Client: The target is a lactococcin 972 family bacteriocin from Bacillales: MFKFKTIAAGVLALGLLASNSTAFAYSSSGQTFTKSWEKSSTGTNWVINYGFNDLFINEDYTHTKHMTRSHIAQVVNGNGSHADSDKAGNWAGIEVTHKGSTIYYYIK

The starting nanobody is: QLQLVESGGGLVQAGGSMRLSCAASGSIINKSMGWHRQAPGKQRELVAAIGAEGAYYDDSVKGRFTISRDNTKNTVYLQMNSLKVEDTAVYYCARYLGFGLPPLYWGQGTQVTVSS

The two are predicted to dock like this:
Amino acid sequence: MFKFKTIAAGVLALGLLASNSTAFAYSSSGQTFTKSWEKSSTGTNWVINYGFNDLFINEDYTHTKHMTRSHIAQVVNGNGSHADSDKAGNWAGIEVTHKGSTIYYYIK
Amino acid sequence: QLQLVESGGGLVQAGGSMRLSCAASGSIINKSMGWHRQAPGKQRELVAAIGAEGAYYDDSVKGRFTISRDNTKNTVYLQMNSLKVEDTAVYYCARYLGFGLPPLYWGQGTQVTVSS
């Protein structure tokens, strides 16, 4: 059972619609890294959950699922760009040690 | 999704040691992983979990078990020392999509039997 509790959202950075493929970008703008938070966004046949986890390890994360396409979950933070990919119907997920003040999250 | 294959289980006497391995079919870098176990007639329970940094241990194994990872071999380990009969269980490697949530998927499991 996934935890889908959405913490009251700051600003969502909406993704770009690409001509041949679509990537959506989000940021941590308006959020702090003192308590766990998660945001979600959905599109046609896909979902992105992204946030900050402080339960015992401070992590920035992106989790994605796309029902009809392979897809990539990506986090960009002070430790660089990190991604995981998976097939249609599967979750992709990446959890990176937190670093930085503005974190970026993508489904591609 | 990663395929997870556990190995290293078997029969061991109480007080002994054993190391379990979980071989993943791809990169485990920046993926939260863990070990659960299920004794006969009981529900599966968390034993230990590991993130990119840091690890968590159930109180029943703290000080005796160590979880570790080798990202170059795509492998997670559970070193079990000072084994007790109550550690007898099937041990499952697990992938999490958020620590504190049920694991997303599991390996097939490896049996550990601790004899008195």
């Amino acid at each position: 059972m996934f935890k889908f509790k959405t913490i009251a959202a700051g600003v969502l950075a909406l993704g770009l619609l690409a001509s041949n493929s679509t990537a959506f970008a989000y940021s941590s703008s308006g959020q702090t890294f003192t308590k766990s938070w998660e945001k979600s966004s959905t599109g046609t046949n896909w979902v992105i959950n992204y946030g900050f986890n402080d339960l015992f390890i401070n992590e920035d994360y992106t989790h994605t699922k796309h029902m009809t396409r392979s897809h990539i979950a990506q986090v960009v933070n002070g430790n660089g760009s990190h991604a995981d990919s998976d097939k249609a119907g599967n979750w992709a997920g990446i959890e990176v040690t937190h670093k930085g003040s503005t974190i970026y999250y993508y489904i591609k | 999704q990663l395929q997870l294959v556990e190995s290293g289980g078997g029969l061991v006497q109480a007080g002994g040691s054993m190391r379990l391995s979980c071989a993943a079919s791809g990169s485990i870098i920046n993926k939260s992983m863990g070990w659960h176990r299920q004794a006969p007639g009981k529900q599966r329970e968390l034993v230990a979990a590991i993130g990119a940094e840091g690890a968590y241990y159930d109180d029943s194994v703290k000080g005796r078990f160590t979880i570790s990872r080798d990202n170059t071999k795509n492998t997670v380990y559970l070193q079990m020392n000072s084994l007790k009969v109550e550690d007898t269980a099937v041990y499952y490697c697990a992938r999490y999509l958020g620590f504190g949530l049920p694991p997303l998927y599991w390996g097939q499991g490896t049996q550990v039997t601790v004899s008195s």

Consultant: The structures and binding outcomes discussed here are all computed predictions, and none has been measured.

Client: Numbering sequentially along each chain, what do G98Y and F99L in the binder's CDR3 do?

Consultant: Together they are expected to hurt badly. Gly98 only grazes target His63, while Phe99 rests against target Phe56. The variant has no reliable bound arrangement. Crowding at 98 or losing the ring at 99 could be responsible. The starting design remains the template, the best so far on which edits are made.

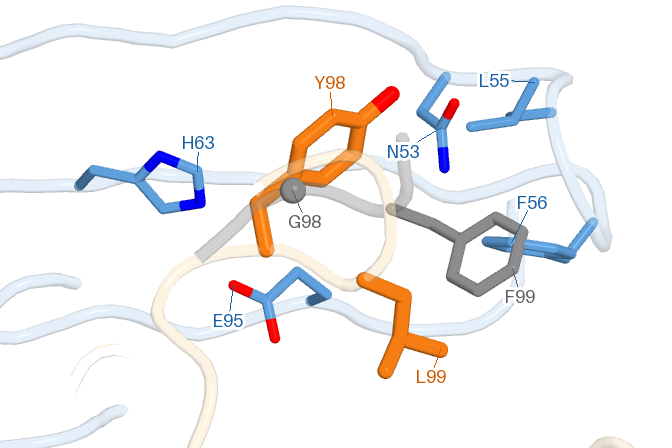
G98Y and F99L near target Phe56 and His63, with old side chains gray, new ones orange and target residues blue. Throughout, dashed lines are the polar contacts of just the one model drawn; the discussion ignores those that don't recur across predictions.

Client: What about I29F with Y56V?

Consultant: That pair is predicted to be strongly deleterious. Ile29 in CDR1 skims target Ile94, and Tyr56 in CDR2 lies against target Phe56. Valine may be too short to replace that aromatic contact, but the model cannot place the variant confidently, and either edit could be at fault.

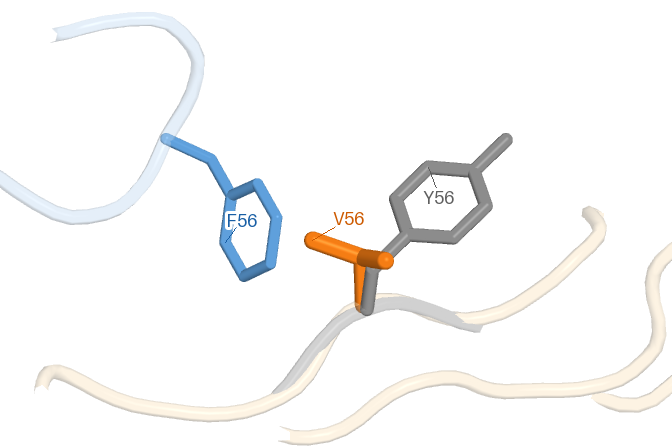
Y56V beside target Phe56, with the variant laid onto the template's pose.

Client: And K31V with F99Y?

Consultant: This variant is far less likely to bind, by the model. Valine cannot make Lys31's salt bridge to target Asp84, and tyrosine adds a polar hydroxyl to the ring that meets target Phe56. Both are plausible costs, though no dependable pose emerges.

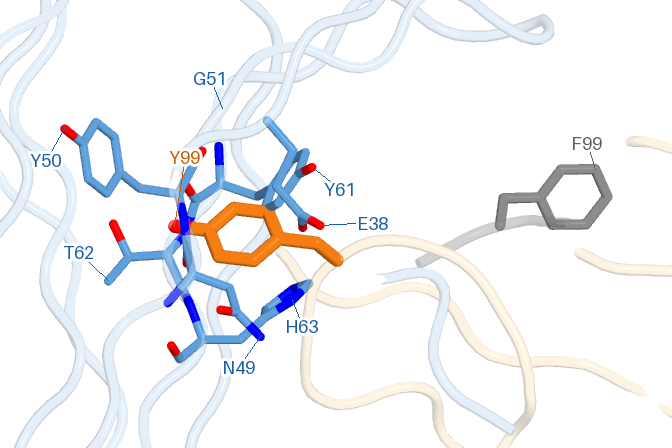
F99Y overlaid on the template's pose, near target Glu38, Tyr61 and His63.

Client: How do N30S and L104D fare?

Consultant: They are expected to hurt greatly. Asn30 hydrogen-bonds to target His82 and touches Ile94, while binder Leu104 leans on target Trp91. Serine shortens the reach, and aspartate puts a charge where a hydrophobic contact was. Either might explain why the binding geometry becomes uncertain.

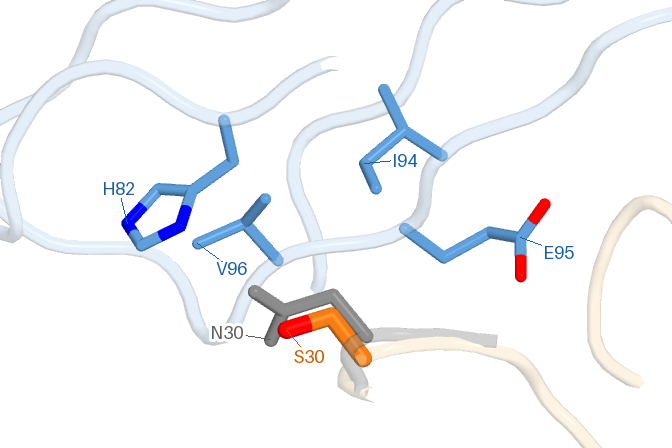
N30S superimposed on the template's pose, with target His82 and Ile94.

Client: What does N30G do alone?

Consultant: It is predicted to be highly deleterious, leaving no credible pose. Asn30 also makes a backbone-to-backbone hydrogen bond with target Glu95. Glycine could in principle keep that bond, so the loss suggests that the side chain matters, through its contacts or by restraining the loop.

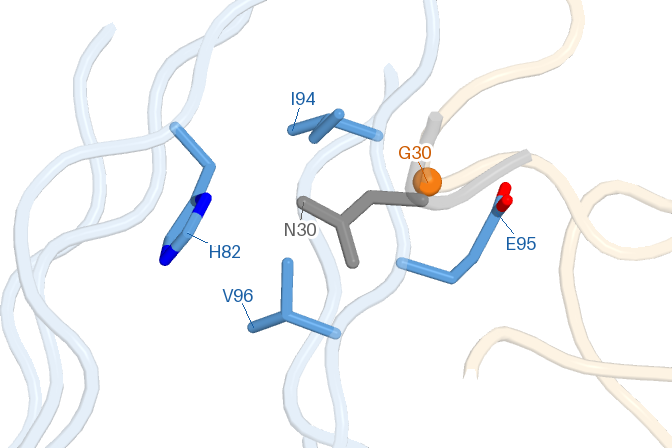
N30G next to target His82, Ile94 and Glu95.

Client: What about G54L in CDR2?

Consultant: The edit is predicted to be neutral. Gly54 hardly reaches target Ile57, whereas leucine settles against it. Binder Leu46 gains contact with target Phe56, and Phe99 with target Asn53, but Lys31 fits less closely against target Asp84. These changes may cancel, and the template stays.

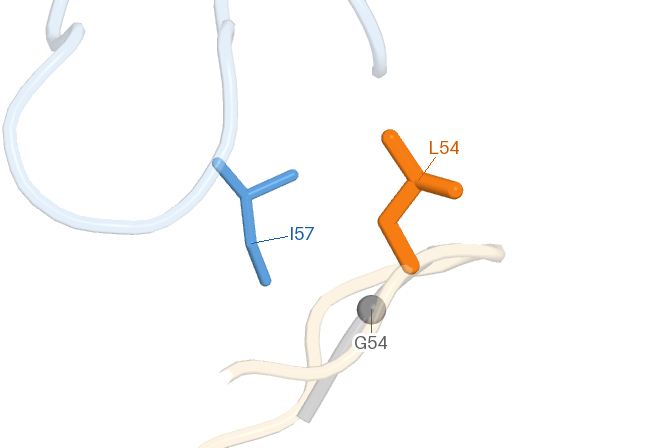
G54L beside target Ile57.

Client: And L97M in CDR3?

Consultant: This is expected to help, and it joins the template. Like leucine, methionine lies against target His63 and Trp91. The Gly98 backbone now hydrogen-bonds to that histidine, and binder Ala49 and Tyr96 take over from Phe99 at target Phe56. A flexible, unbranched side chain may let the loop settle better along the two rings.

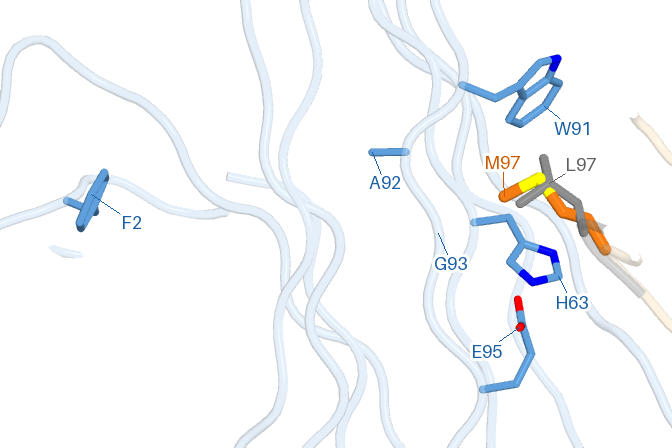
L97M with target His63 and Trp91.

Client: What happens with K31S and R95K?

Consultant: Binding becomes much less likely, by the model, and the pose is unresolved. Serine gives up the salt bridge to target Asp84. Binder Arg95 both pairs with target Glu95 and hydrogen-bonds to the target's Gly93 backbone. Lysine keeps the charge but may not manage both jobs, though its effect is not isolated here.

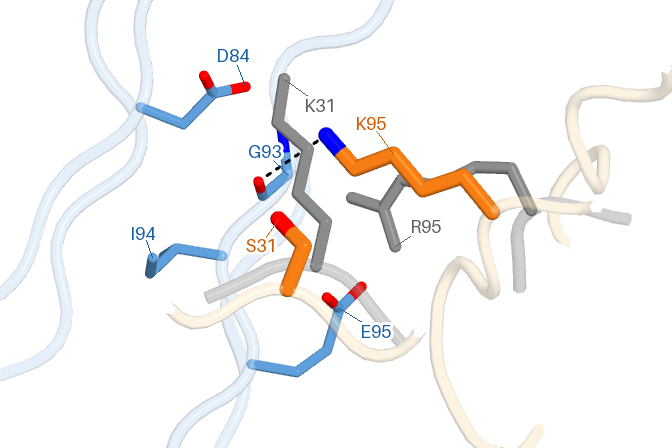
K31S and R95K near target Asp84, Gly93 and Glu95.

Client: How about M97L with F99L?

Consultant: The pair is expected to hurt severely. It undoes the methionine edit at target His63 and Trp91 and removes the Phe99 ring, which in this template meets target Ser36, Leu55 and Tyr61. The result is simply the starting design with F99L, yet it lacks a reliable pose, which points to a role for that ring.

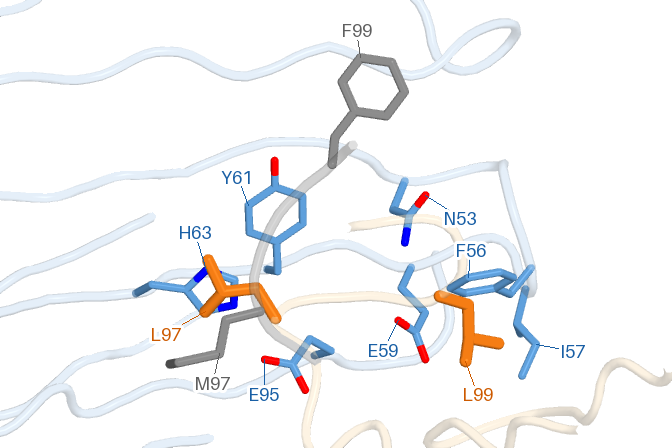
M97L and F99L laid onto the template's pose, near target Phe56, Tyr61 and His63.

Client: What do N30H and G98R do?

Consultant: They are predicted to be beneficial, and both enter the template. His30 keeps asparagine's hydrogen bonds to target His82 and Glu95 and its contacts with Ile94 and Val96, while adding close packing against His82. Binder Arg98 forms a new salt bridge with target Glu38.

The backbone bond to target His63 passes to Met97. Phe99 leaves target Ser36 for Phe56 and Ile57, as binder Ala49 and Tyr96 release Phe56. Both the added ring and the charge pair look useful, but neither can take the credit alone.

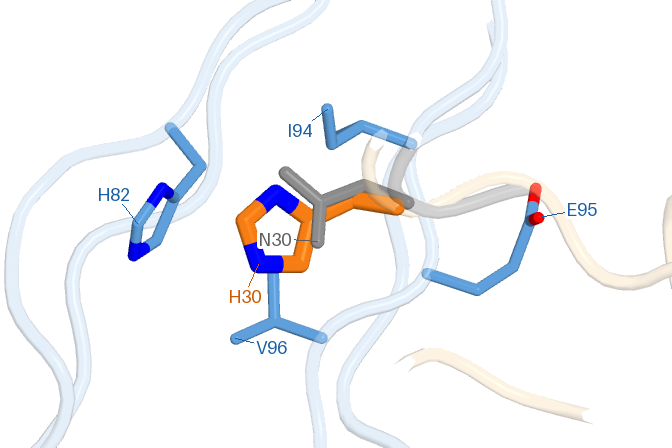
N30H among target His82, Ile94, Glu95 and Val96.

Client: What about G51L in CDR2?

Consultant: It is expected to hurt substantially. Gly51 sits just within reach of target Ile57 and Glu59. Leucine presses on both, plus target Glu95 and Val96, and the binder shifts. Despite new contacts with target Ala83, His30 loses its backbone bond to target Glu95, and Ser32 its bond to target Glu59. The bulk appears to pry CDR1 out of position.

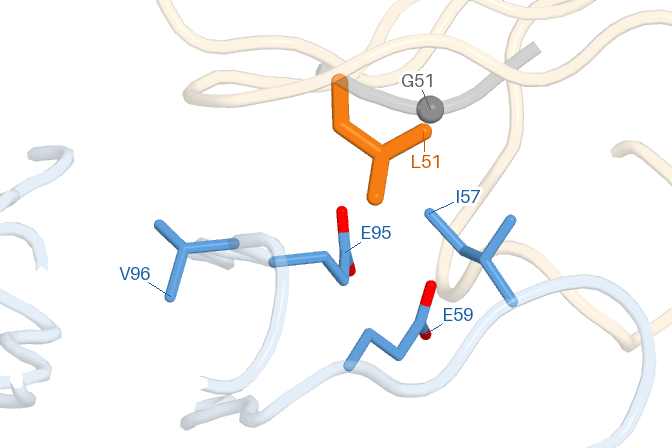
G51L with target Ile57, Glu59, Glu95 and Val96.

Client: And H30L with A55V?

Consultant: By the model, this variant is far less likely to bind. Leu30 keeps the backbone bond and still touches target His82 and Ile94, but loses the His82 hydrogen bond and the Val96 contact. Binder Val55, like alanine, only brushes target Ile57. Position 30 is the likelier cause, though the edits are not separated.

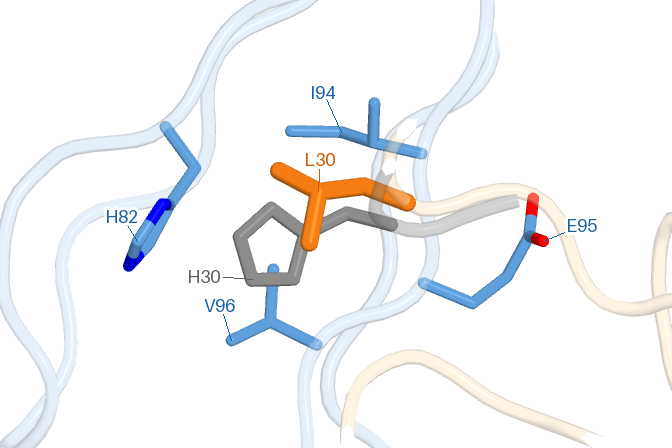
H30L near target His82, Ile94 and Val96.

Client: How does G54K fare?

Consultant: It is predicted to be strongly deleterious. Lysine makes fuller contact with target Ile57 than glycine does, but Leu46 loses target Phe56, Glu53 loses target Thr97, and Phe99 loses target Ile57. Since leucine is tolerated here on an earlier template, the trouble may be charge beside a hydrophobic patch more than size.

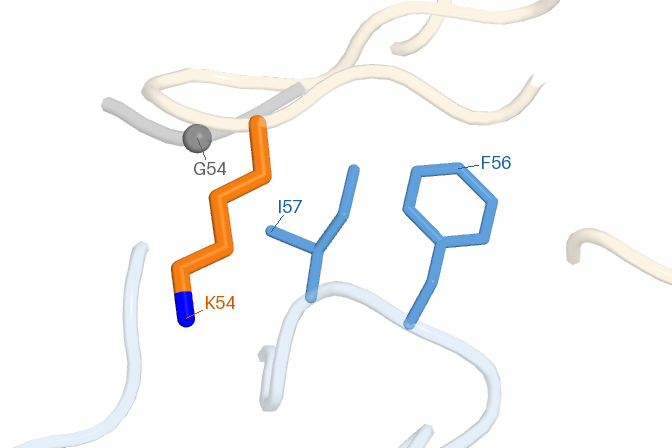
G54K beside target Phe56 and Ile57.

Client: What does F99L do by itself?

Consultant: It is expected to hurt a great deal. Phe99 now spans target Leu55, Phe56, Ile57 and Glu59, whereas leucine reaches only Phe56 and Ile57. Binder Ser32 also loses a hydrogen bond to target Glu95. Hydrophobicity alone seems insufficient, and the broad ring probably covers this target loop better.

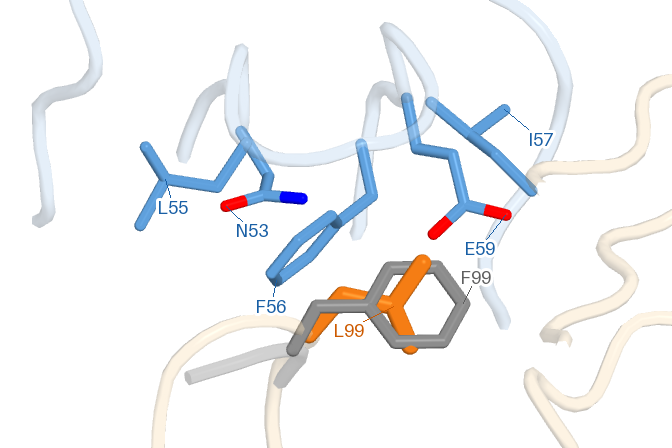
F99L against target Leu55, Phe56, Ile57 and Glu59.

Client: What about Y56K with M97F?

Consultant: The variant is less likely to bind, by the model. Lys56 retains tyrosine's contact with target Phe56. Phe97 still meets target His63 and Trp91 and adds Gly93, but its backbone bond to His63 is gone, and packing around target Phe56 and Ile57 rearranges. A rigid ring may seat the loop less well, although lysine could share the blame.

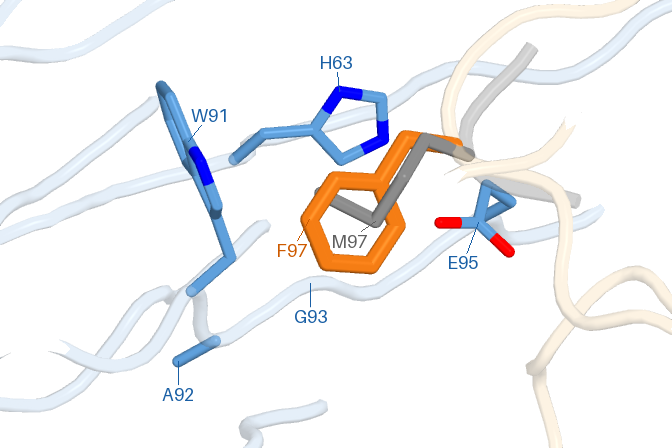
M97F with target His63, Trp91 and Gly93.

Client: And A55K?

Consultant: That is predicted to be neutral, so it is not carried forward. Both side chains only skim target Ile57, and Phe99 slips away from target Glu59 at little apparent cost. Position 55 probably lies near enough to the rim for the charge to stay in water.

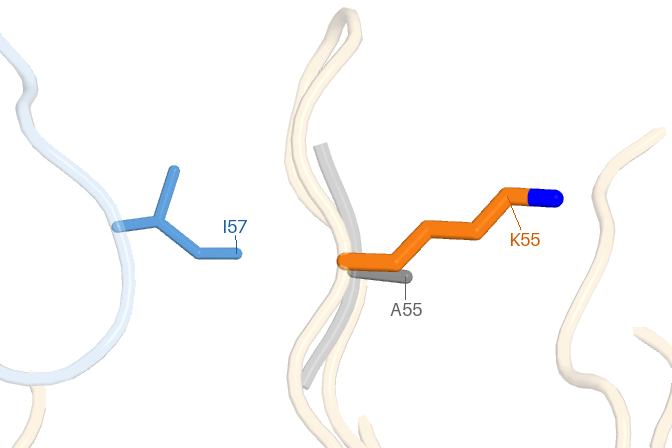
A55K near target Ile57.

Client: What happens with A49M and M97D?

Consultant: They are expected to hurt heavily, and the model finds no convincing placement. Ala49 scarcely contacts target Ile57, and methionine might crowd that spot. Aspartate at 97 replaces a hydrophobic chain against target His63 and Trp91 with a short, charged one that is probably costly to bury.

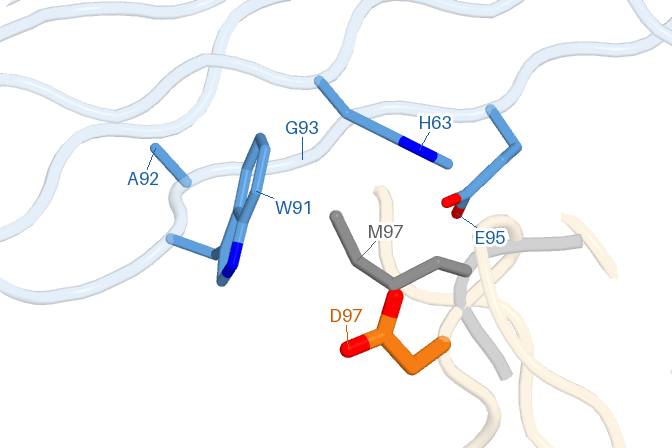
M97D beside target His63 and Trp91.

Client: How about H30T with R98Y?

Consultant: Binding is much less likely, by the model, with no trustworthy pose. Threonine may be too short to reproduce histidine's contacts with target His82, and tyrosine cannot form the salt bridge to target Glu38. Their separate costs remain unknown.

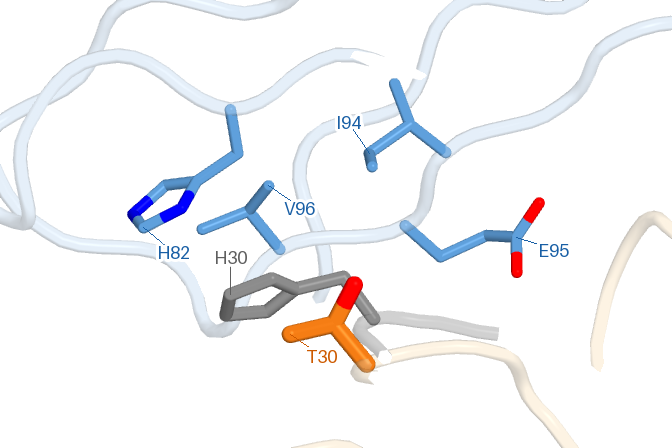
H30T overlaid on the template's pose, near target His82 and Ile94.

Client: What does Y96L do?

Consultant: It is predicted to be deleterious. Both residues make only glancing contact with target Glu95, so direct contacts do not explain it. Elsewhere, Leu46 loses target Phe56, and Phe99 loses target Ile57 and Glu59, hinting that tyrosine supports the shape of CDR3.

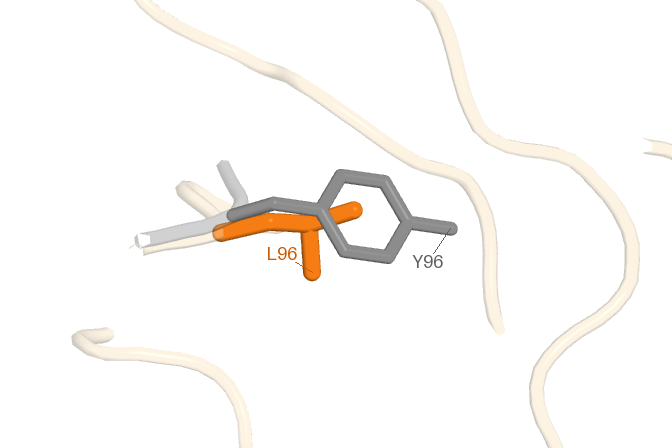
Y96L, with no target residue close enough to be drawn.

Client: Which design comes out best overall?

Consultant: The template carrying N30H, L97M and G98R, which by the model is far more likely to bind than the start and has a confidently predicted interface: QLQLVESGGGLVQAGGSMRLSCAASGSIIHKSMGWHRQAPGKQRELVAAIGAEGAYYDDSVKGRFTISRDNTKNTVYLQMNSLKVEDTAVYYCARYMRFGLPPLYWGQGTQVTVSS

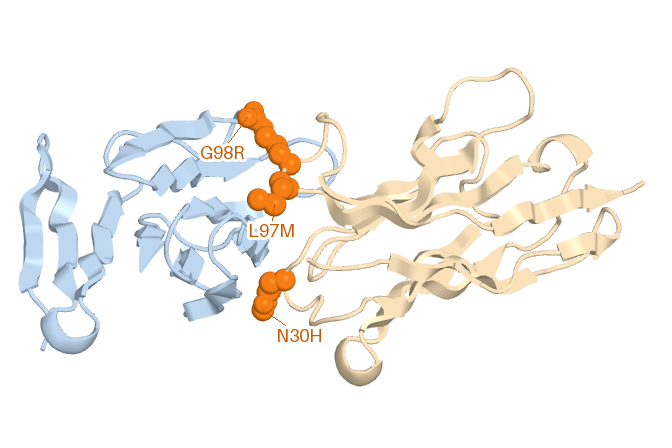
The final complex, with the target pale blue, the binder pale orange and side chains that differ from the start as orange spheres.

Client: What does this target want from a binder?

Consultant: In CDR1, the predictions favor a residue at 30 that both hydrogen-bonds to target His82 and packs closely, as histidine does. Beside it, Lys31 pairs with target Asp84, and Ser32 bonds to target Glu59 and Glu95.

In CDR3, they favor flexible, hydrophobic Met97 against target His63 and Trp91, and aromatic Phe99 across target Leu55, Phe56 and Ile57. The best design also has arginines at 95 and 98 facing target Glu95 and Glu38, while Leu46 and Tyr56 cover target Phe56 and Leu104 covers target Trp91, though their individual contributions are not isolated.

The predictions argue against glycine at 30, bulk at 51, lysine at 54, and leucine at 96 or 99. They also favor preserving the existing hydrogen bonds and salt bridges over adding packing at their expense.